Nanobody variants against hypoxanthine phosphoribosyltransferase

This site on hypoxanthine phosphoribosyltransferase spans a strand, a helix and nearby loops, where hydrophobic side chains lie among charged ones. A binder has to cover the greasy surface without stranding polar groups away from water.

Target sequence: MERDLQKVLIAEEEIRIKVRELGEIITRDYQGQELLVVGILKGSVVFMGDLIREIKLPLQIDFMEVSSYGGKTTESSGAVRILKDLERNVEGQNILIVEDIIDTGLTLSYLLDILRARKPGSIKVCTFLNKPSRRKVNLQADYNGYDIPDEFVVGYGLDYGEHYRNLPYVAVLKPEMYT

Starting nanobody sequence: QVQLVETGGGLVQPGGSLRLSCTASGFTFDDVFYRWVRQAPGKGLEWLSGILVSTGSKTYADSVKGRFTISRDNAKNTLYLQMNSLQPDDTAVYFCAAWEQYYDDDGGLVISPSYWGQGTQVTVSS

All structures and outcomes here are predicted, not measured. Residues are numbered sequentially along each chain, not by an antibody scheme. Each trial edits the baseline, meaning the best nanobody so far, and is compared with it.

Trial 1. The binder bearing tryptophan in place of Tyr102, in CDR3, is predicted to stick to the target better than the starting design. The start cannot be placed reliably on the target, so the old tyrosine's contacts are unknown. Trp102 lies against target Tyr69, and its broader ring plausibly helps anchor the loop. The edit is kept.

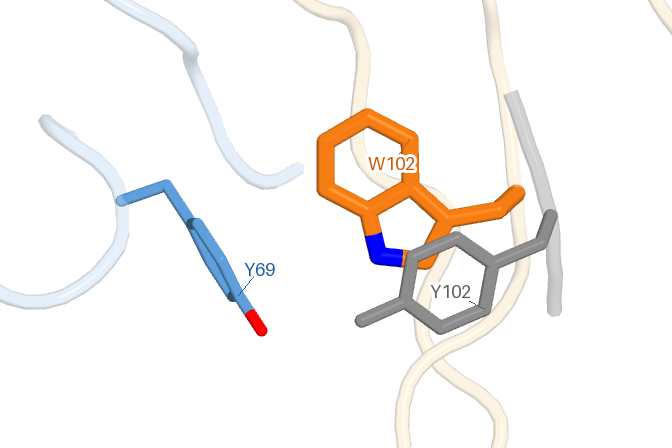
Tryptophan (orange) in place of Tyr102 (gray), with target Tyr69 (blue). These views use one predicted model apiece and draw its polar contacts as dashes; the text counts only contacts that most of the models share.

Trial 2. The modeled complex suggests that tyrosine in place of Gly108, in CDR3, tightens binding. Glycine only grazes target Arg81, whereas tyrosine rests on both Arg81 and Leu83 of the strand. Binder Ile111 also gains contact with target Ile82. A side chain here probably covers surface that glycine leaves bare. This variant becomes the baseline.

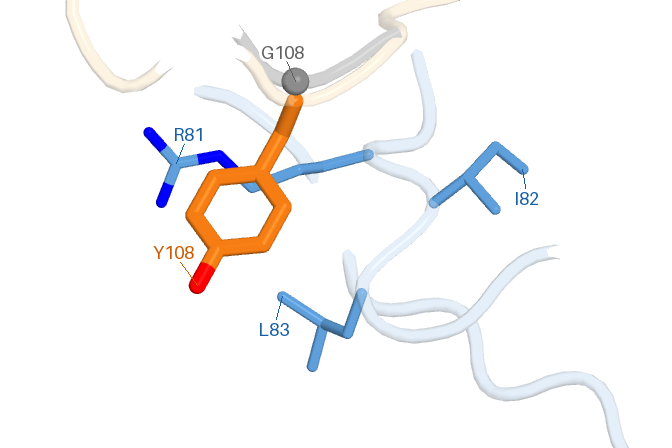
Tyrosine in place of Gly108, with target Arg81, Ile82 and Leu83.

Trial 3. Tryptophan in place of Tyr108 yields a looser predicted binder. The larger ring retains target Arg81 and Leu83 and adds Ile82, while binder Pro113 reaches target Ser77. However, binder Ile111 loses its packing against target Tyr110, so the extra bulk may unsettle the neighboring loop. Tyr108 stays.

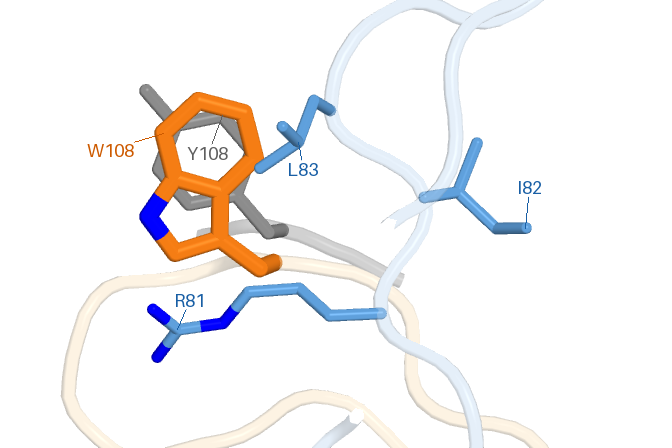
Tryptophan in place of Tyr108, with target Arg81, Ile82 and Leu83.

Trial 4. With arginine in place of Ser57, in CDR2, the binder is expected to hold the target less well than the baseline. Serine sits against target Lys119, while arginine forms a salt bridge with target Glu91. Binder Phe33 and Trp99 lose contact with target Arg116 and Ala117, respectively, and binder Ile111 loses a backbone hydrogen bond to target Tyr110. The new ion pair apparently cannot repay these losses along the helix, and the edit is dropped.

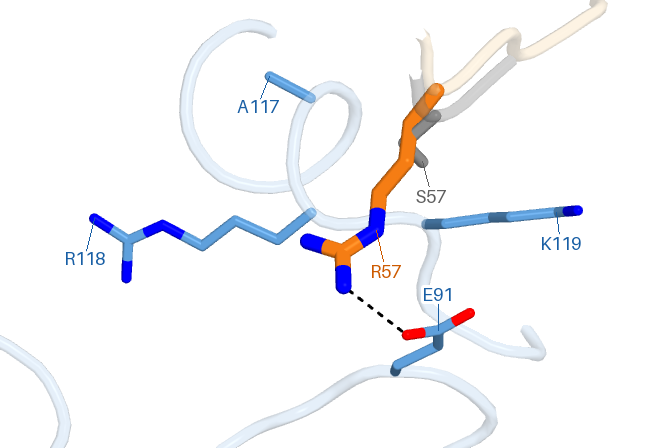
Arginine in place of Ser57, with target Glu91, Ala117, Arg118 and Lys119.

Trial 5. Aspartate in place of Thr59, in CDR2, together with arginine in place of Ser112, in CDR3, greatly loosens modeled binding. In the baseline, Thr59 leans on target Lys119 and the backbone of Ser112 hydrogen-bonds to target Tyr110. The variant has no dependable binding geometry, and the damage cannot be assigned to either edit alone. Both are discarded.

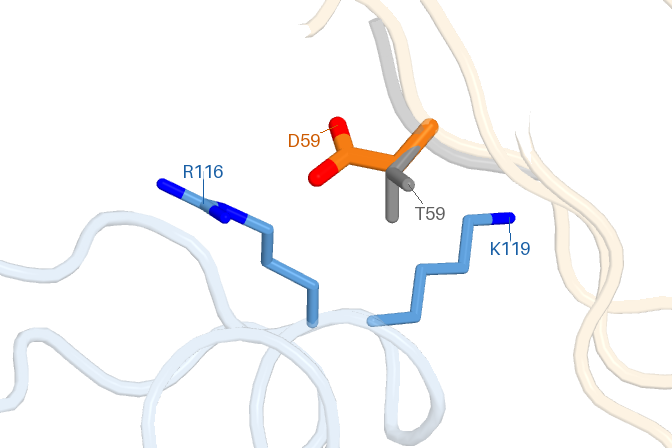
Aspartate in place of Thr59, overlaid on the baseline pose, with target Arg116 and Lys119.

Trial 6. Arginine in place of Leu109, in CDR3, yields a binder computed to be about equivalent to the baseline. Both residues touch target Ile82 and share a backbone-to-backbone hydrogen bond with it. Arginine adds a salt bridge to target Asp85 but also approaches the like charge of target Arg118, so attraction and repulsion may cancel. Leu109 stays.

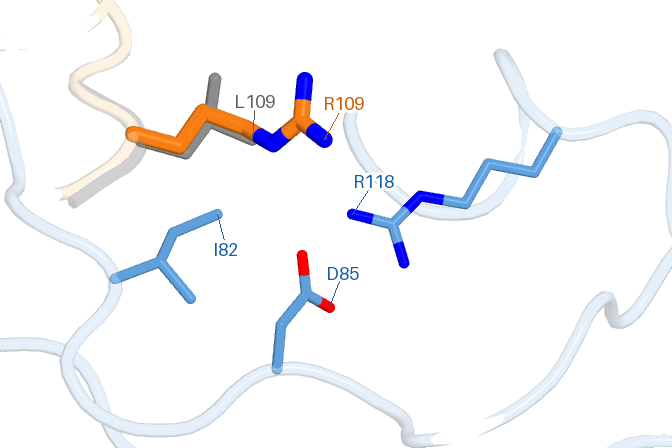
Arginine in place of Leu109, with target Ile82, Asp85 and Arg118.

Trial 7. The binder bearing glutamate in place of Lys58, in CDR2, is predicted to stick about as well as the baseline. Either residue merely brushes target Lys119, which may be why reversing the charge matters little. Elsewhere, binder Asp104 gains contact with target Tyr69, while binder Ile111 loses it with target Ile82. The edit is not kept.

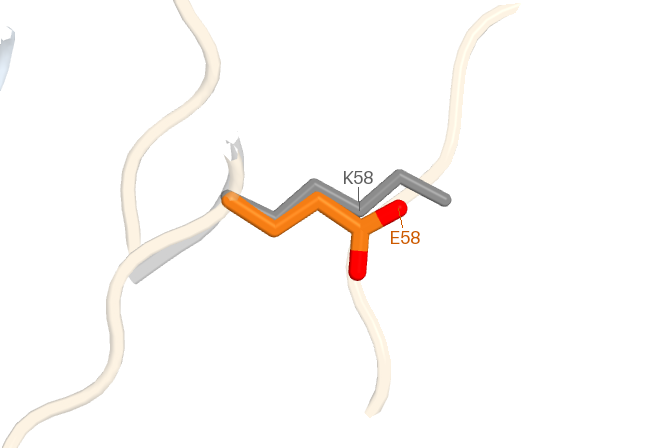
Glutamate in place of Lys58, with no target residue near enough to draw.

Trial 8. The modeled complex suggests that arginine in place of Trp99, in CDR3, tightens binding. Tryptophan covers Asp113, Ile114 and Ala117 on the target helix. Arginine lies along target Tyr110 and Asp113, forms a salt bridge with that aspartate and hydrogen-bonds to target Ser109. This polar match seems to outweigh the loss of backbone hydrogen bonds from binder Ile111 and Ser112 to target Tyr110. The edit is carried forward.

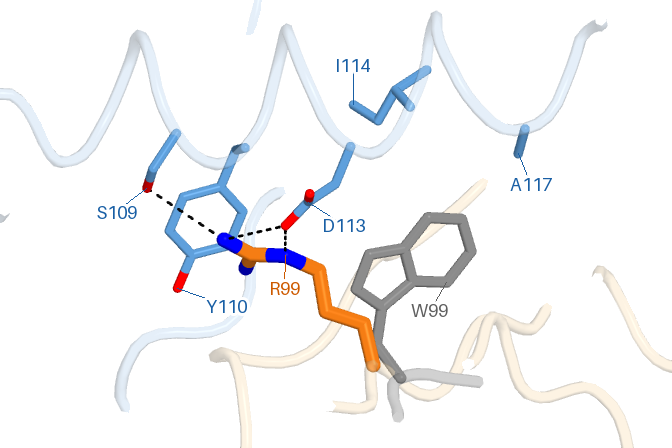
Arginine in place of Trp99, with target Ser109, Tyr110, Asp113, Ile114 and Ala117.

Trial 9. Tyrosine in place of Val32, in CDR1, yields a weaker predicted binder. Neither residue touches the target consistently, but the adjacent binder Phe33 loses contact with target Arg116. The cost is probably indirect, perhaps a shift of the loop to accommodate the ring. Val32 stays.

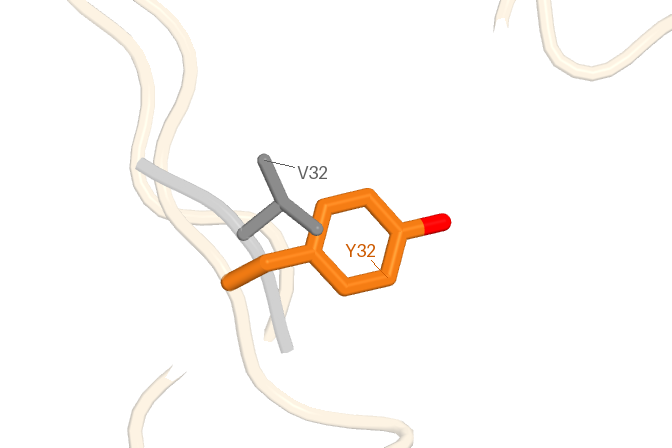
Tyrosine in place of Val32, with no target residue near enough to draw.

Trial 10. With leucine in place of Ile111, in CDR3, the binder is expected to hold about as well as the baseline. Both isomers make a backbone-to-backbone hydrogen bond with target Val80 and nestle against target Tyr110 and Ile114. Leucine also packs against target Val80 and Ile82 without evident benefit, suggesting that either aliphatic shape suffices. Ile111 stays.

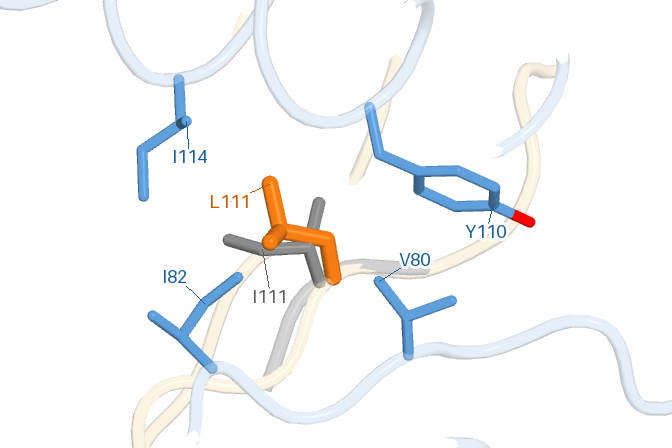
Leucine in place of Ile111, with target Val80, Ile82, Tyr110 and Ile114.

Trial 11. Modeling suggests that tyrosine in place of Arg99 loosens binding. The ring touches target Asp113 and Ile114 but gives up the salt bridge to Asp113, the hydrogen bond to Ser109 and the contact with Tyr110. Like tryptophan, this neutral aromatic appears a poorer partner for the carboxylate. The baseline keeps arginine.

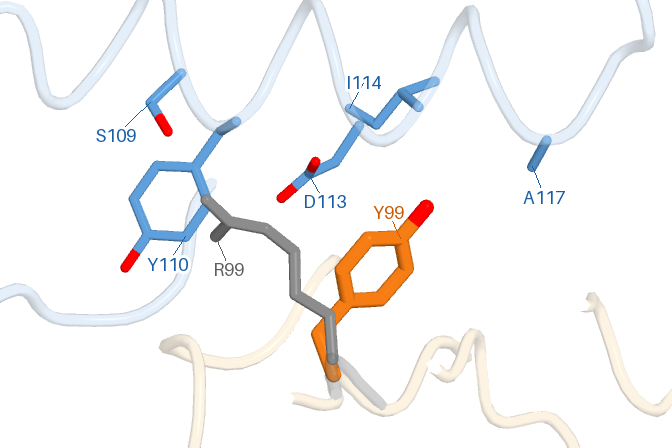
Tyrosine in place of Arg99, with target Ser109, Tyr110, Asp113, Ile114 and Ala117.

Trial 12. Leucine in place of Gln101 and alanine in place of Pro113, both in CDR3, together yield a tighter predicted binder. Glutamine has no lasting target contact, whereas leucine meets the hydrophobic target Ile114. Proline rests on target Gly78 and Ala79, while alanine only skims these, Ser77 and Tyr110. Added hydrophobic packing, a freer backbone or both could be responsible, since neither edit is tested alone. Both are kept.

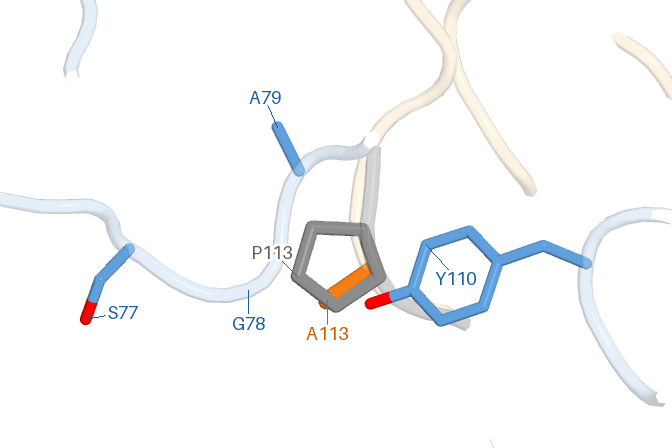
Alanine in place of Pro113, with target Ser77, Gly78, Ala79 and Tyr110.

Trial 13. The binder bearing leucine in place of Phe33, in CDR1, is predicted to stick better than the baseline. Both side chains touch target Asp113 and Ala117, but leucine trades Arg116 for Ile114, plausibly a better match for an aliphatic group. Binder Ser57 also leaves target Lys119 and hydrogen-bonds to the backbone of target Ala117. The edit joins the baseline.

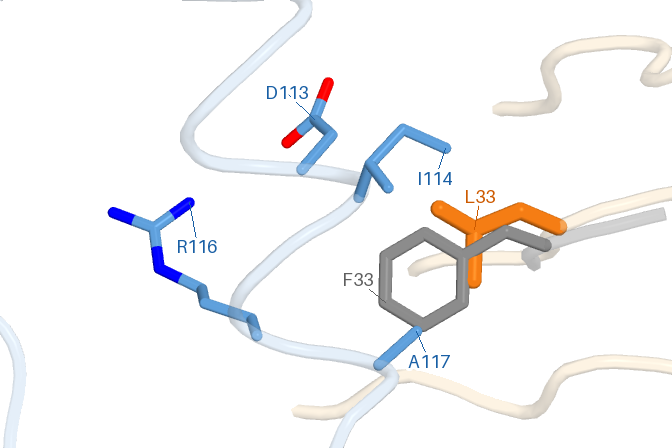
Leucine in place of Phe33, with target Asp113, Ile114, Arg116 and Ala117.

Trial 14. The modeled complex suggests that valine in place of Tyr108 leaves binding about unchanged. Valine keeps contact with target Arg81 and exchanges Leu83 for Ile82, while binder Asp106 gains a salt bridge with target Arg81. An aromatic ring thus seems dispensable here, although the new ion pair may be compensating. Tyr108 stays.

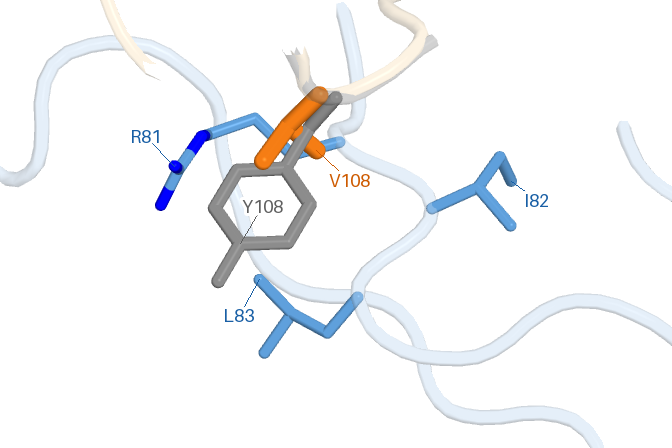
Valine in place of Tyr108, with target Arg81, Ile82 and Leu83.

Trial 15. Serine in place of Arg99 yields a looser predicted binder. Arginine's interactions with target Ser109, Tyr110 and Asp113 disappear, and binder Leu33 loses contact with target Ala117. Serine is polar but uncharged, and presumably too short to reach the helix. The edit is dropped.

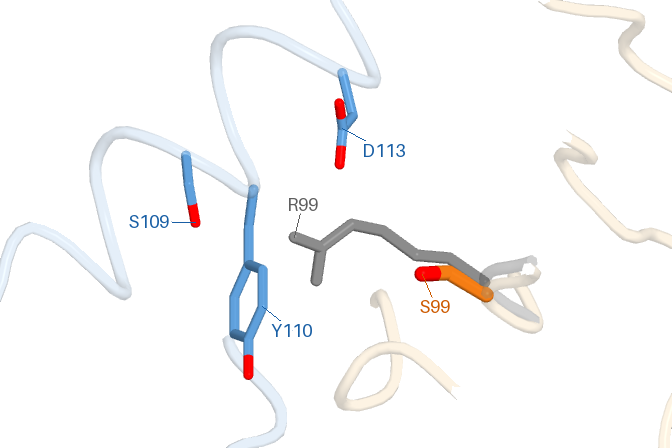
Serine in place of Arg99, with target Ser109, Tyr110 and Asp113.

The best design overall is that of trial 13, which is predicted to bind far better than the start. It carries Leu33, Arg99, Leu101, Trp102, Tyr108 and Ala113, and its interface is modeled with confidence.

Final nanobody sequence: QVQLVETGGGLVQPGGSLRLSCTASGFTFDDVLYRWVRQAPGKGLEWLSGILVSTGSKTYADSVKGRFTISRDNAKNTLYLQMNSLQPDDTAVYFCAARELWYDDDGYLVISASYWGQGTQVTVSS

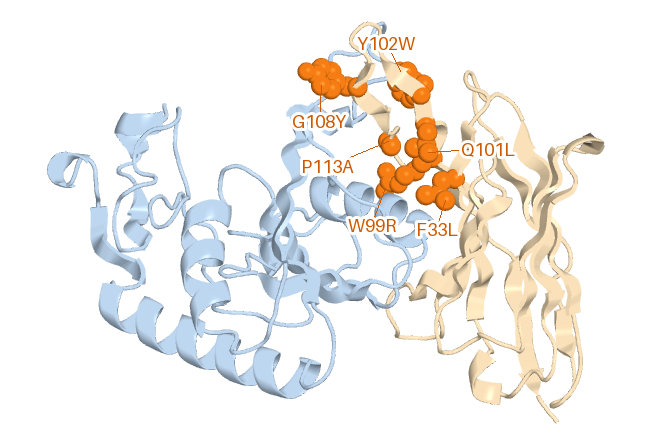
The final complex, with the target pale blue, the binder pale orange and side chains that differ from the start as orange spheres.

At the target helix, the predictions favor positive charge facing Asp113, with aliphatic packing beside it. Binder Arg35 and Arg99 both form salt bridges with that aspartate, and arginine outranks tryptophan, tyrosine and serine at position 99. Binder Leu33, Leu101 and Ile111 gather on target Ile114, and leucine serves about equally at 111.

Along the target strand, they favor backbone pairing of binder positions 109 and 111 with target Ile82 and Val80, with tyrosine or valine at binder position 108. Nearby, binder Asp104 pairs with target Arg81, and binder Trp102 and Val110 cover target Tyr69. The small binder residues Ser57 and Thr59 meet target Ala117 and Lys119, while framework Leu45 and Trp47 touch target Asn138 and Arg116.

The predictions disfavor glycine or tryptophan at binder position 108, tyrosine at 32, arginine at 57, and the combination of aspartate at 59 with arginine at 112. An added contact or salt bridge is best judged together with the contacts it displaces and the like charges it brings close.